Side-chain replacements in an antibody Fv against acyl carrier protein

The target is an acyl carrier protein from Actinomycetes: MSTEVVVEVVAQLLDVDEEELTAQRPLAAIAGWDSVNSLRVLVYLERELNVSLDYERFVAAQTVGDLAAITADAQRAGARP

The starting Fv, numbered sequentially along its heavy (H:) and light (L:) chains, is: VH: QVQLQQSGPRLVRPSQTLSLTCAISGDSISSSDLAWSWIRQSPSRGLEWLGRTRVGSSPRNYYAVSVKSRITVNPDTSRNQFTLQLNSVTPEDTALYYCARGPLRRSKGNAIDYWGQGTLVTVSS VL: QSALTQPASVSGSPGQSITISCTGTSSDIGLFEFLSWYQQHPDKAPKVLLYDVSKRASGVSSRFSGSKSGNTASLTISGLQAEDQADYHCSSGPLPSGYVFGGGTKLTVL

Here is the predicted structure of the unmutated complex.
């Protein structure tokens, strides 16, 4: 679930094929991944899922799987009420 | 040429379920990077997106918070159509309902590019 | 989700230019290019005019143009014609969870 949403968001924002976005895919290898677009991904995920993501983990993330783990952790922490 | 053709009852009693169908021609509901939505329009609220379905390699449904507890959008790949079910309707659900298609990729034109003809559904006793 | 704010109505004379505004948040408009405009004549479905802020849909006249500055997007119609009298809606999206619409603007051509 979290992986699928992250893949959908990254593919849409960076205009890349979802099939390229395996969990092991390095973020730096994705066309268009830069500081501006990473912020856009962060803001988009936070808004769409109504969560707050751990910013320090987000900026340290290296793979699509790292983003998925960060997102899953935030959803679990925010799932209350 | 893509066309979205709507069908379903135009009068629904309060507390019952509103059901509409959208038949797709000129395209496949299973096409990648497309979302199939229901949108309604009323004088008091304007255009309101209600929910969408996505079929294909990453199937997913999303619903607007305002109707999430009452709505289901179902794809039917064998008939190339999708449906809206809105449970427990009240007169506030009286609106013009549209089905719609929108690409999910910027390279495909990031907008709702095809709309059904609209179905006015009245909820009253 | 936050609604996009549009003026309820605008008017103009044939041949003039008018601008319709659409104001939202940084997550609706400022940070992203997912802003579209739709034209809707009475008793018709909306029809896309612009997407990605300023790109015209196929068959749309160059009299329709779009821009944004900060959290406000603008639709400009130049050379106003009687058939431009319609409702105009801005929209942000697609998002994974759908679209957000403005309240709509009724354009009257006097």
């Amino acid at each position: 679930m979290s992986t699928e949403v992250v893949v959908e968001v990254v593919a849409q924002l960076l205009d890349v094929d979802e099939e390229e976005l395996t969990a092991q895919r390095p973020l730096a290898a994705i066309a268009g991944w830069d500081s501006v677009n990473s912020l856009r991904v962060l803001v988009y995920l936070e808004r769409e899922l109504n969560v707050s993501l751990d910013y320090e983990r987000f900026v340290a993330a290296q793979t699509v799987g790292d983003l998925a783990a960060i997102t899953a952790d935030a959803q679990r922490a925010g799932a209350r009420p | 040429q893509v066309q979205l053709q709507q069908s379903g009852p135009r009068l629904v009693r309060p507390s019952q379920t509103l059901s509409l169908t959208c038949a797709i021609s000129g395209d496949s509901i299973s096409s990648s990077d497309l979302a199939w939505s229901w949108i309604r329009q009323s004088p008091s609220r304007g255009l309101e997106w209600l929910g969408r379905t996505r079929v294909g390699s990453s199937p997913r449904n999303y619903y607007a918070v305002s109707v999430k507890s009452r709505i289901t959008v179902n794809p039917d790949t064998s008939r190339n159509q999708f449906t809206l079910q809105l449970n427990s309707v009240t007169p506030e659900d009286t609106a013009l309902y549209y089905c719609a298609r929108g690409p999910l990729r910027r390279s495909k034109g990031n907008a709702i590019d095809y709309w059904g003809q609209g179905t006015l559904v009245t909820v009253s006793s | 989700q936050s609604a996009l704010t549009q003026p309820a109505s605008v008017s103009g004379s044939p041949g003039q230019s008018i601008t319709i505004s659409c104001t939202g948040t940084s997550s609706d408009i400022g940070l992203f290019e997912f802003l579209s405009w739709y034209q809707q004549h009475p008793d018709k479905a909306p029809k896309v005019l612009l997407y990605d802020v300023s790109k015209r849909a196929s068959g749309v006249s160059s009299r329709f143009s779009g821009s944004k500055s900060g959290n406000t997007a603008s639709l400009t119609i130049s050379g106003l014609q009687a058939e431009d009298q319609a409702d105009y809606h801005c929209s942000s999206g697609p998002l994974p969870s759908g679209y957000v619409f403005g309240g709509g603007t009724k354009l009257t051509v006097l």

Every structure and every effect on binding described here is a computational prediction, not a measurement.

Introduced into the starting binder, L:P96I improves the predicted affinity. The proline in CDR-L3 rests against V9, Y44 and E48 of the target, whose residues carry no prefix. Isoleucine keeps these neighbors and adds a backbone hydrogen bond to Y44, plausibly because removing the proline ring frees the backbone. This variant becomes the template, the best design so far, on which further replacements are made.

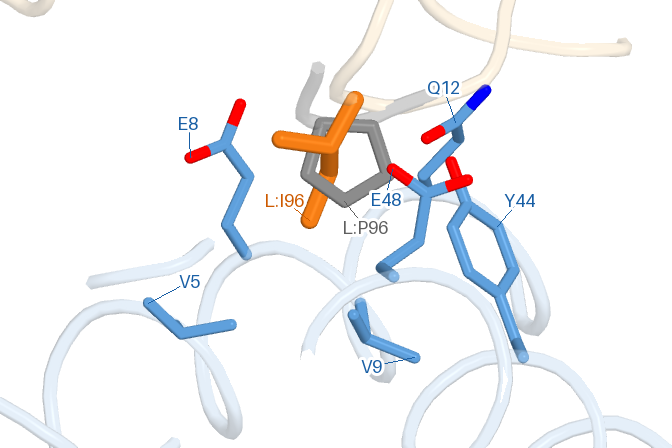
L:P96I is shown with the old side chain in gray, the new one in orange, and target residues including V9, Y44 and E48 in blue. In every panel, a dashed line is a polar contact in that particular model; only those that persist from model to model count as bonds in the text.

Bearing H:R60Y/H:S107N/L:L95I, the binder is predicted to bind less strongly. In CDR-H2, H:R60 forms salt bridges with E8 and E18, whereas the uncharged tyrosine only leans on M1. In CDR-H3, asparagine loses the hydrogen bond that H:S107 makes to D15. At L:95, isoleucine contacts Q12 instead of Y44, R47 and E48. Lost charge pairing is a likely cost, though any of the replacements could contribute. The template stays.

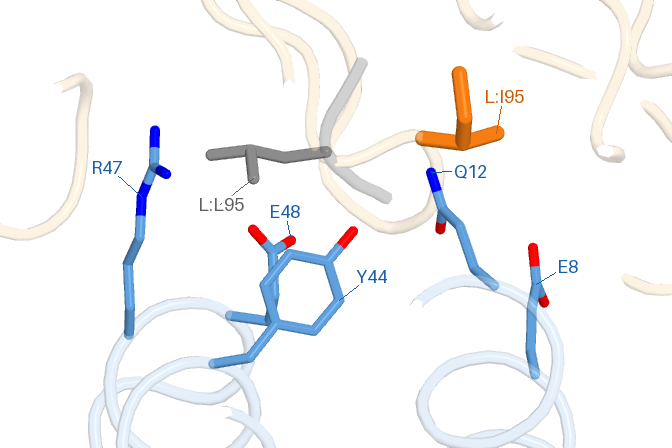
L:L95I is shown with target residues Q12, Y44, R47 and E48.

Taken together, H:S58R/L:D28E/L:L31F appear neutral for predicted binding and are not kept. Arginine at H:58 turns a hydrogen bond to E18 into a salt bridge and also touches V7. In CDR-L1, phenylalanine extends the packing of L:31 to L39, but the longer glutamate at L:28 loses the salt bridge to R47. Gains and losses may cancel, or each may be small.

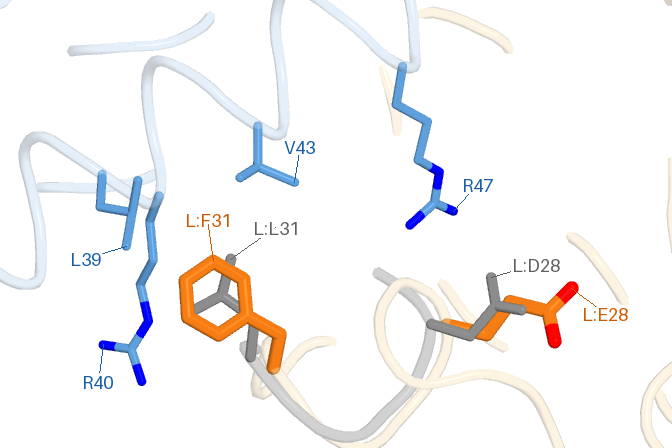
L:L31F and L:D28E are shown with target residues L39, R40, V43 and R47.

As a variant of the template, L:F34T/L:L95N/L:S97K is predicted to be a far weaker binder and is dropped. In the template, L:F34 covers L13, L:L95 lies against Y44, R47 and E48, and L:S97 hydrogen-bonds to E48. The variant cannot be placed reliably on the target, so its contacts are unknown. Polar side chains probably replace the hydrophobic ones poorly, and lysine's potential attraction to E48 does not rescue the set.

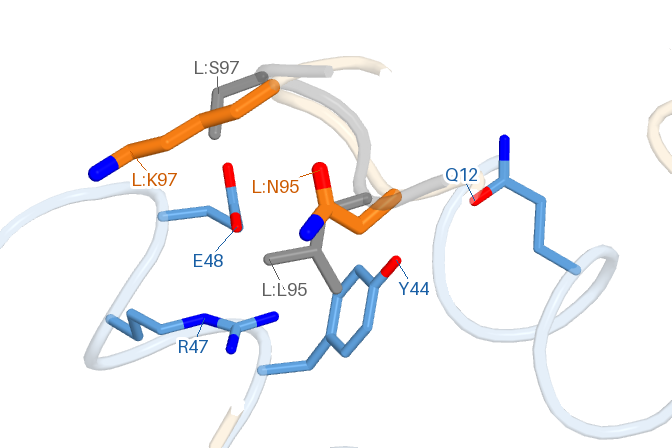
L:L95N and L:S97K are shown with target residues Q12, Y44, R47 and E48.

Introduced into the template, L:S97N conserves the computed affinity. Serine already hydrogen-bonds to E48 through its backbone and side chain. Asparagine does the same and also reaches the backbone of E48, with no evident benefit. Either small polar residue seems adequate, and serine stays.

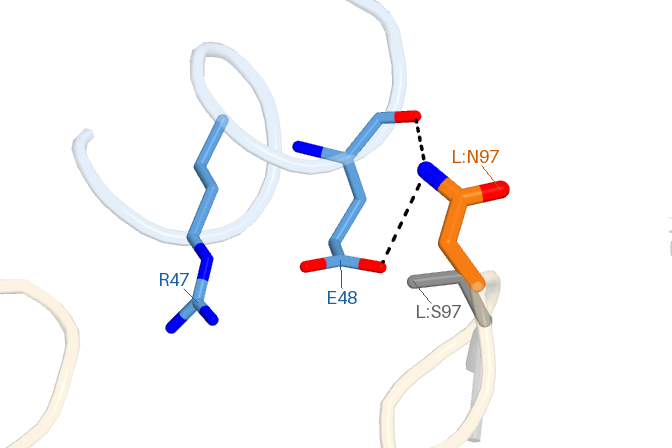
L:S97N is shown with target residues R47 and E48.

Bearing L:F32Q, the binder is expected to bind with about unchanged strength. The CDR-L1 phenylalanine sits among L13, R40, V43 and Y44, while glutamine lies against Y44 and R47 and hydrogen-bonds to them. Elsewhere, L:L31 lets go of R40, and H:R106 picks up Q12 and L13. The new contacts may make up for the lost aromatic packing. The template keeps phenylalanine.

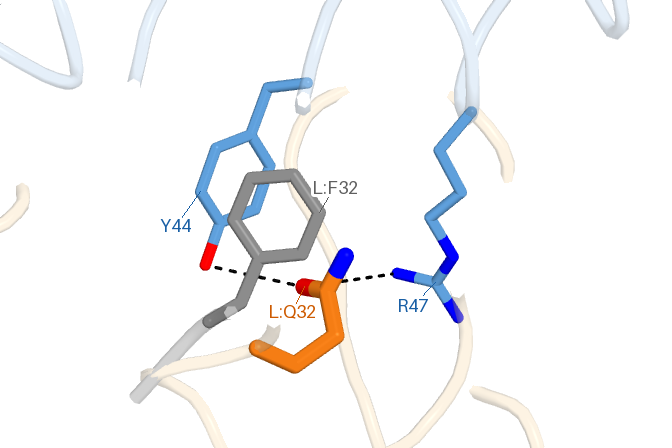
L:F32Q is shown with target residues Y44 and R47, with the old binder laid onto the new pose.

Taken together, H:R105D/H:S107G/L:F34L appear to disfavor binding strongly in the prediction and are discarded. In the template, H:R105 touches A11, H:S107 hydrogen-bonds to D15, and L:F34 contacts L13. No dependable structure emerges for the variant complex. Aspartate could be repelled by the acidic loop holding D15 and D17, and glycine has no hydroxyl to offer D15, but losing the ring at L:34 may matter too.

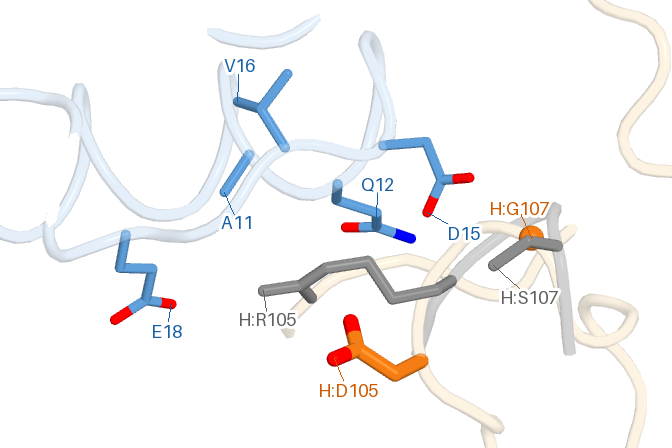
H:R105D and H:S107G are shown with target residues A11, D15 and V16, with the variant laid onto the template's pose.

As a variant of the template, L:L31F is predicted to be an equally effective binder. Now tested alone, phenylalanine preserves leucine's packing against R40 and V43 and its backbone hydrogen bond to R40, and again reaches L39. Meanwhile, H:R60 loses its packing against E8, and L:I96 against V9. Extra bulk here seems tolerated without net gain, so leucine stays.

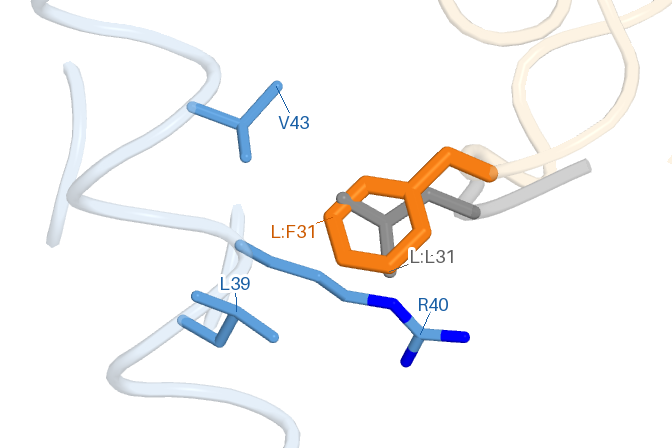
L:L31F is shown with target residues L39, R40 and V43.

Introduced into the template, H:S58R/L:P94R/L:I96P gives a greatly improved predicted affinity and becomes the new template. H:R58 again replaces a hydrogen bond to E18 with a salt bridge. L:R94 gives up proline's backbone hydrogen bond to Q12 and lies against Y44 and R47, despite sharing the charge of R47. The restored L:P96 now bonds to Q12 through its backbone and nestles against E8, V9 and E48, while H:L104 and H:R106 also engage Q12. Since isoleucine was previously preferred at L:96, and H:S58R was part of a neutral set, the gain may depend on a rearranged CDR-L3. No single replacement can be credited.

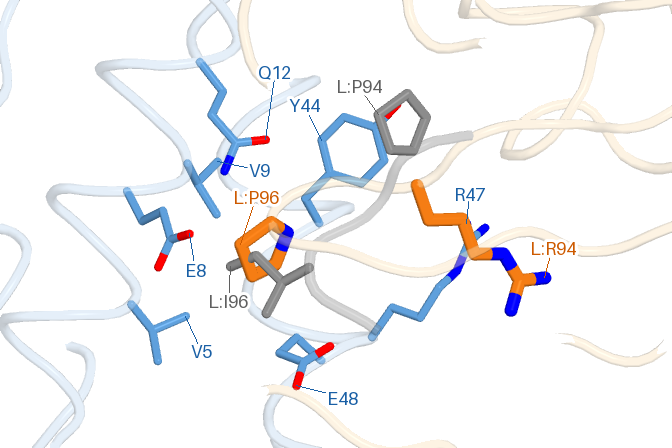
L:I96P and L:P94R are shown with target residues E8, V9, Q12, Y44, R47 and E48.

Bearing H:L34I/H:R106A/L:G93P, the binder is predicted to bind more strongly, and all three replacements enter the template. The contacts do not explain why. H:34 in CDR-H1 has no stable target contact before or after, L:93 only grazes Y44, and alanine at H:106 keeps arginine's backbone hydrogen bond to Q12 and contact with L13. Elsewhere, L:S97 gains a hydrogen bond to E48, while H:R52 loses its salt bridge to E8. Proline might stiffen CDR-L3 usefully, but that is conjecture.

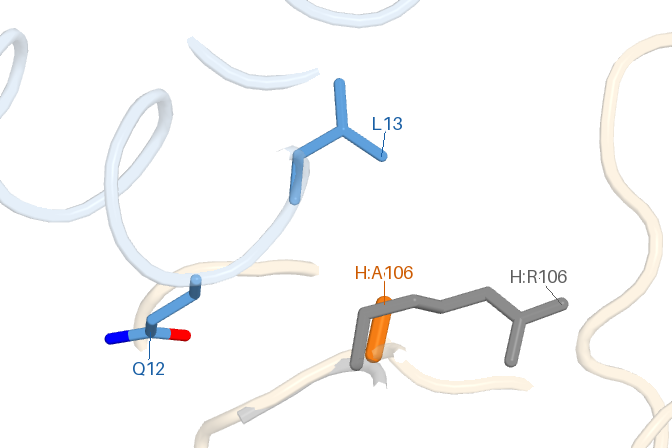
H:R106A is shown with target residues Q12 and L13.

Taken together, H:R58S/L:D28E/L:I29V appear to disfavor computed binding heavily, leaving the template in place. They remove the arginine paired with E18, lengthen the aspartate paired with R47, and trim L:I29, which has no lasting target contact but may support its loop. The variant's binding geometry is too uncertain to read. Disturbing salt bridges on both chains at once could explain the drop.

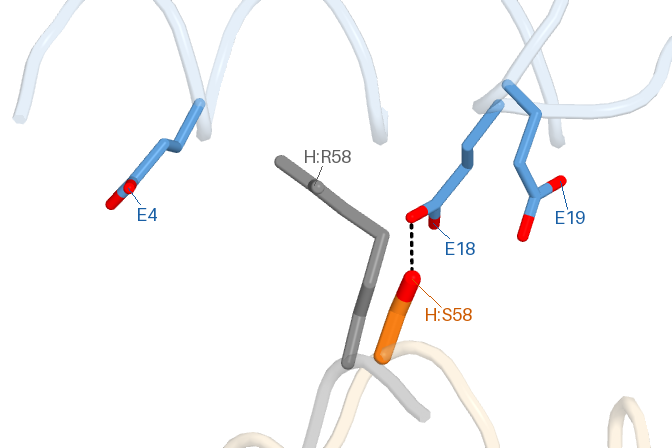
H:R58S is shown with target residues E4, E18 and E19.

As a variant of the template, H:R54T/L:D28E/L:R94Y is expected to be a weaker binder and is set aside. H:R54 in CDR-H2 forms salt bridges with E8 and E18, which the short, neutral threonine cannot replace. Glutamate at L:28 again fails to hold R47, suggesting that length matters as well as charge. Tyrosine at L:94 still lies against R47 and removes the pairing of like charges, but any benefit is apparently outweighed.

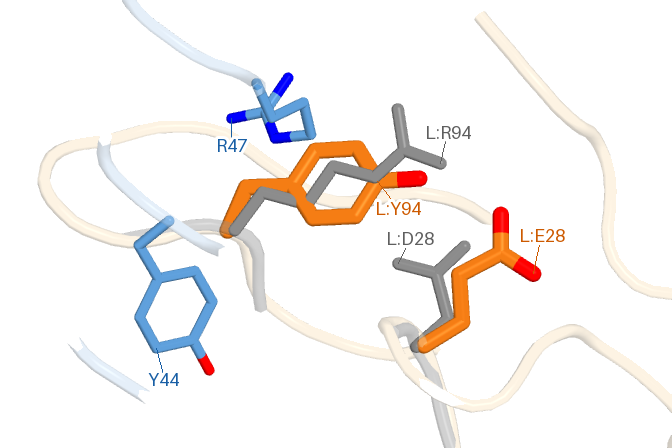
L:R94Y and L:D28E are shown with target residues Y44 and R47.

Introduced into the template, H:R60Y/L:L95V/L:S97G severely compromises the predicted affinity and is not kept. In the template, H:R60 pairs with E4 and E8, L:L95 fits against Q12, L13 and Y44, and L:S97 hydrogen-bonds to E48. The variant has no trustworthy bound structure, but it gives up a positive charge, some hydrophobic reach and a hydroxyl, any of which could matter.

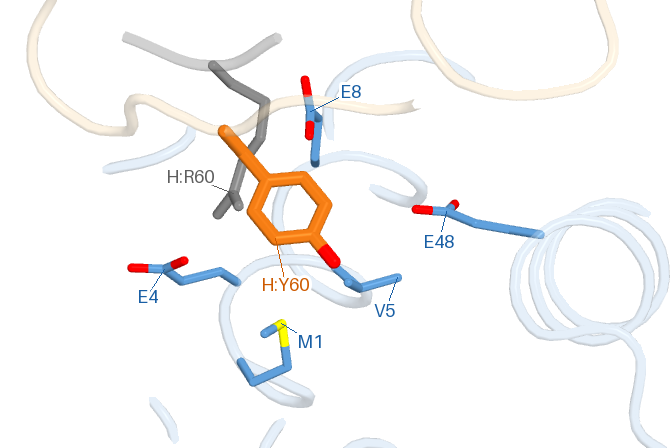
H:R60Y is shown with target residues M1, E4, V5 and E8.

Bearing L:S27V/L:R94W/L:P96H, the binder is modelled to bind far less strongly, so the template stands. Valine in CDR-L1 trades serine's hydrogen bonds to R47 for packing against V43 and R47. Tryptophan spreads beyond R47 to Y44 and E48. Histidine bonds to E48 through its backbone but loses proline's hold on E8, V9 and Q12, and CDR-H3 loses packing against Q12 and L13. The bulky rings may push the binder into a poorer fit despite the new contacts.

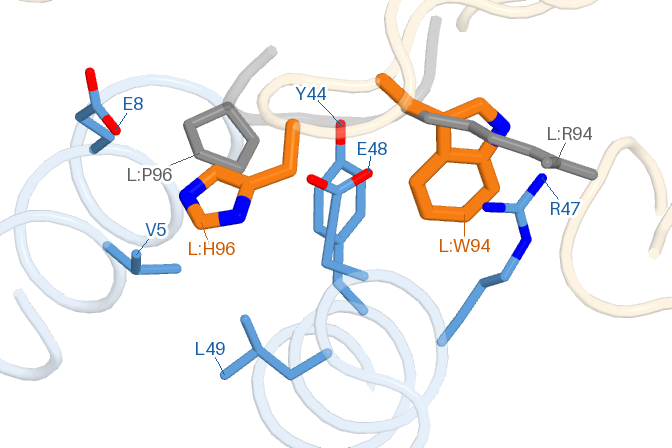
L:P96H and L:R94W are shown with target residues V5, Y44, R47 and E48, with the old binder laid onto the new pose.

Taken together, H:R54Y/L:L31M/L:E33D appear to disfavor binding in the prediction and are left out. Tyrosine at H:54 loses the salt bridges to E8 and E18 and finds no steady partner. Methionine at L:31 retains leucine's contacts and adds V43, while aspartate at L:33 gives up only a glancing contact with R40. The missing arginine is the likeliest cause, although it is not tested alone.

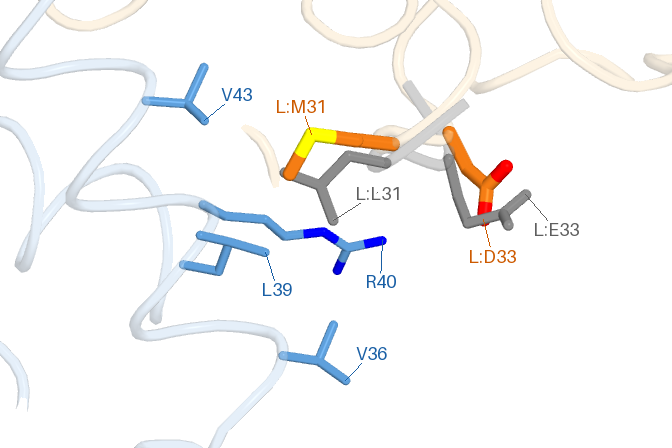
L:L31M and L:E33D are shown with target residues V36, L39, R40 and V43.

As a variant of the template, H:R54S/H:R58S/H:A111Y is predicted to be a weaker binder and is not adopted. Serine at H:54 loses touch with E8 and E18, and serine at H:58 holds E18 by a hydrogen bond instead of a salt bridge. H:111 in CDR-H3 makes no consistent target contact as either residue. Reduced positive charge opposite the glutamates is again a plausible explanation.

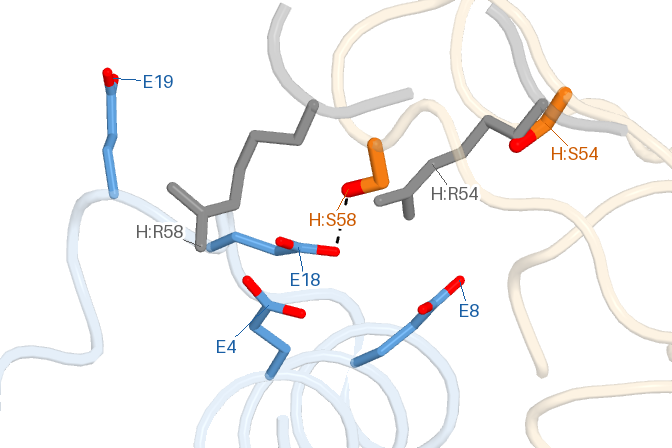
H:R58S and H:R54S are shown with target residues E4, E8, E18 and E19.

The best design overall carries H:L34I/H:S58R/H:R106A/L:G93P/L:P94R, with L:96 back at its original proline. Its interface is modelled with confidence, and it is predicted to bind far more strongly than the starting Fv.

Its sequence is: VH: QVQLQQSGPRLVRPSQTLSLTCAISGDSISSSDIAWSWIRQSPSRGLEWLGRTRVGSRPRNYYAVSVKSRITVNPDTSRNQFTLQLNSVTPEDTALYYCARGPLRASKGNAIDYWGQGTLVTVSS VL: QSALTQPASVSGSPGQSITISCTGTSSDIGLFEFLSWYQQHPDKAPKVLLYDVSKRASGVSSRFSGSKSGNTASLTISGLQAEDQADYHCSSPRLPSGYVFGGGTKLTVL

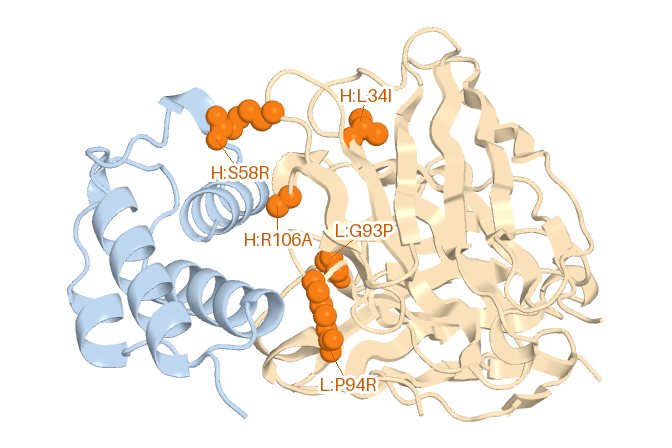
The whole final complex is shown with the target in pale blue, the binder in pale orange, and side chains that differ from the start as orange spheres.

Against this target, the predictions favor arginines at H:54, H:58 and H:60, facing the acidic patch of E4, E8 and E18. Every variant that removes one fares worse, though always alongside other replacements. The D15 and D17 loop appears to suit arginine at H:105 and a small hydrogen-bonding residue at H:107. Alanine suffices at H:106, where the backbone holds Q12.

On the light chain, the predictions favor phenylalanine at L:34 and leucine at L:95 over the L13 and Y44 surface, serine at L:27 and aspartate at L:28 for R47, and serine or asparagine at L:97 for E48. In CDR-L3, the preferred combination has arginine at L:94 with prolines at L:93 and L:96. There is more freedom at L:31, which accepts phenylalanine, and at L:32, which accepts glutamine. Judging from combined replacements, the changes to avoid are removing positive charge opposite the acidic residues, shrinking the hydrophobic side chains at L:34 and L:95, and placing bulky aromatic rings at L:94 and L:96 together.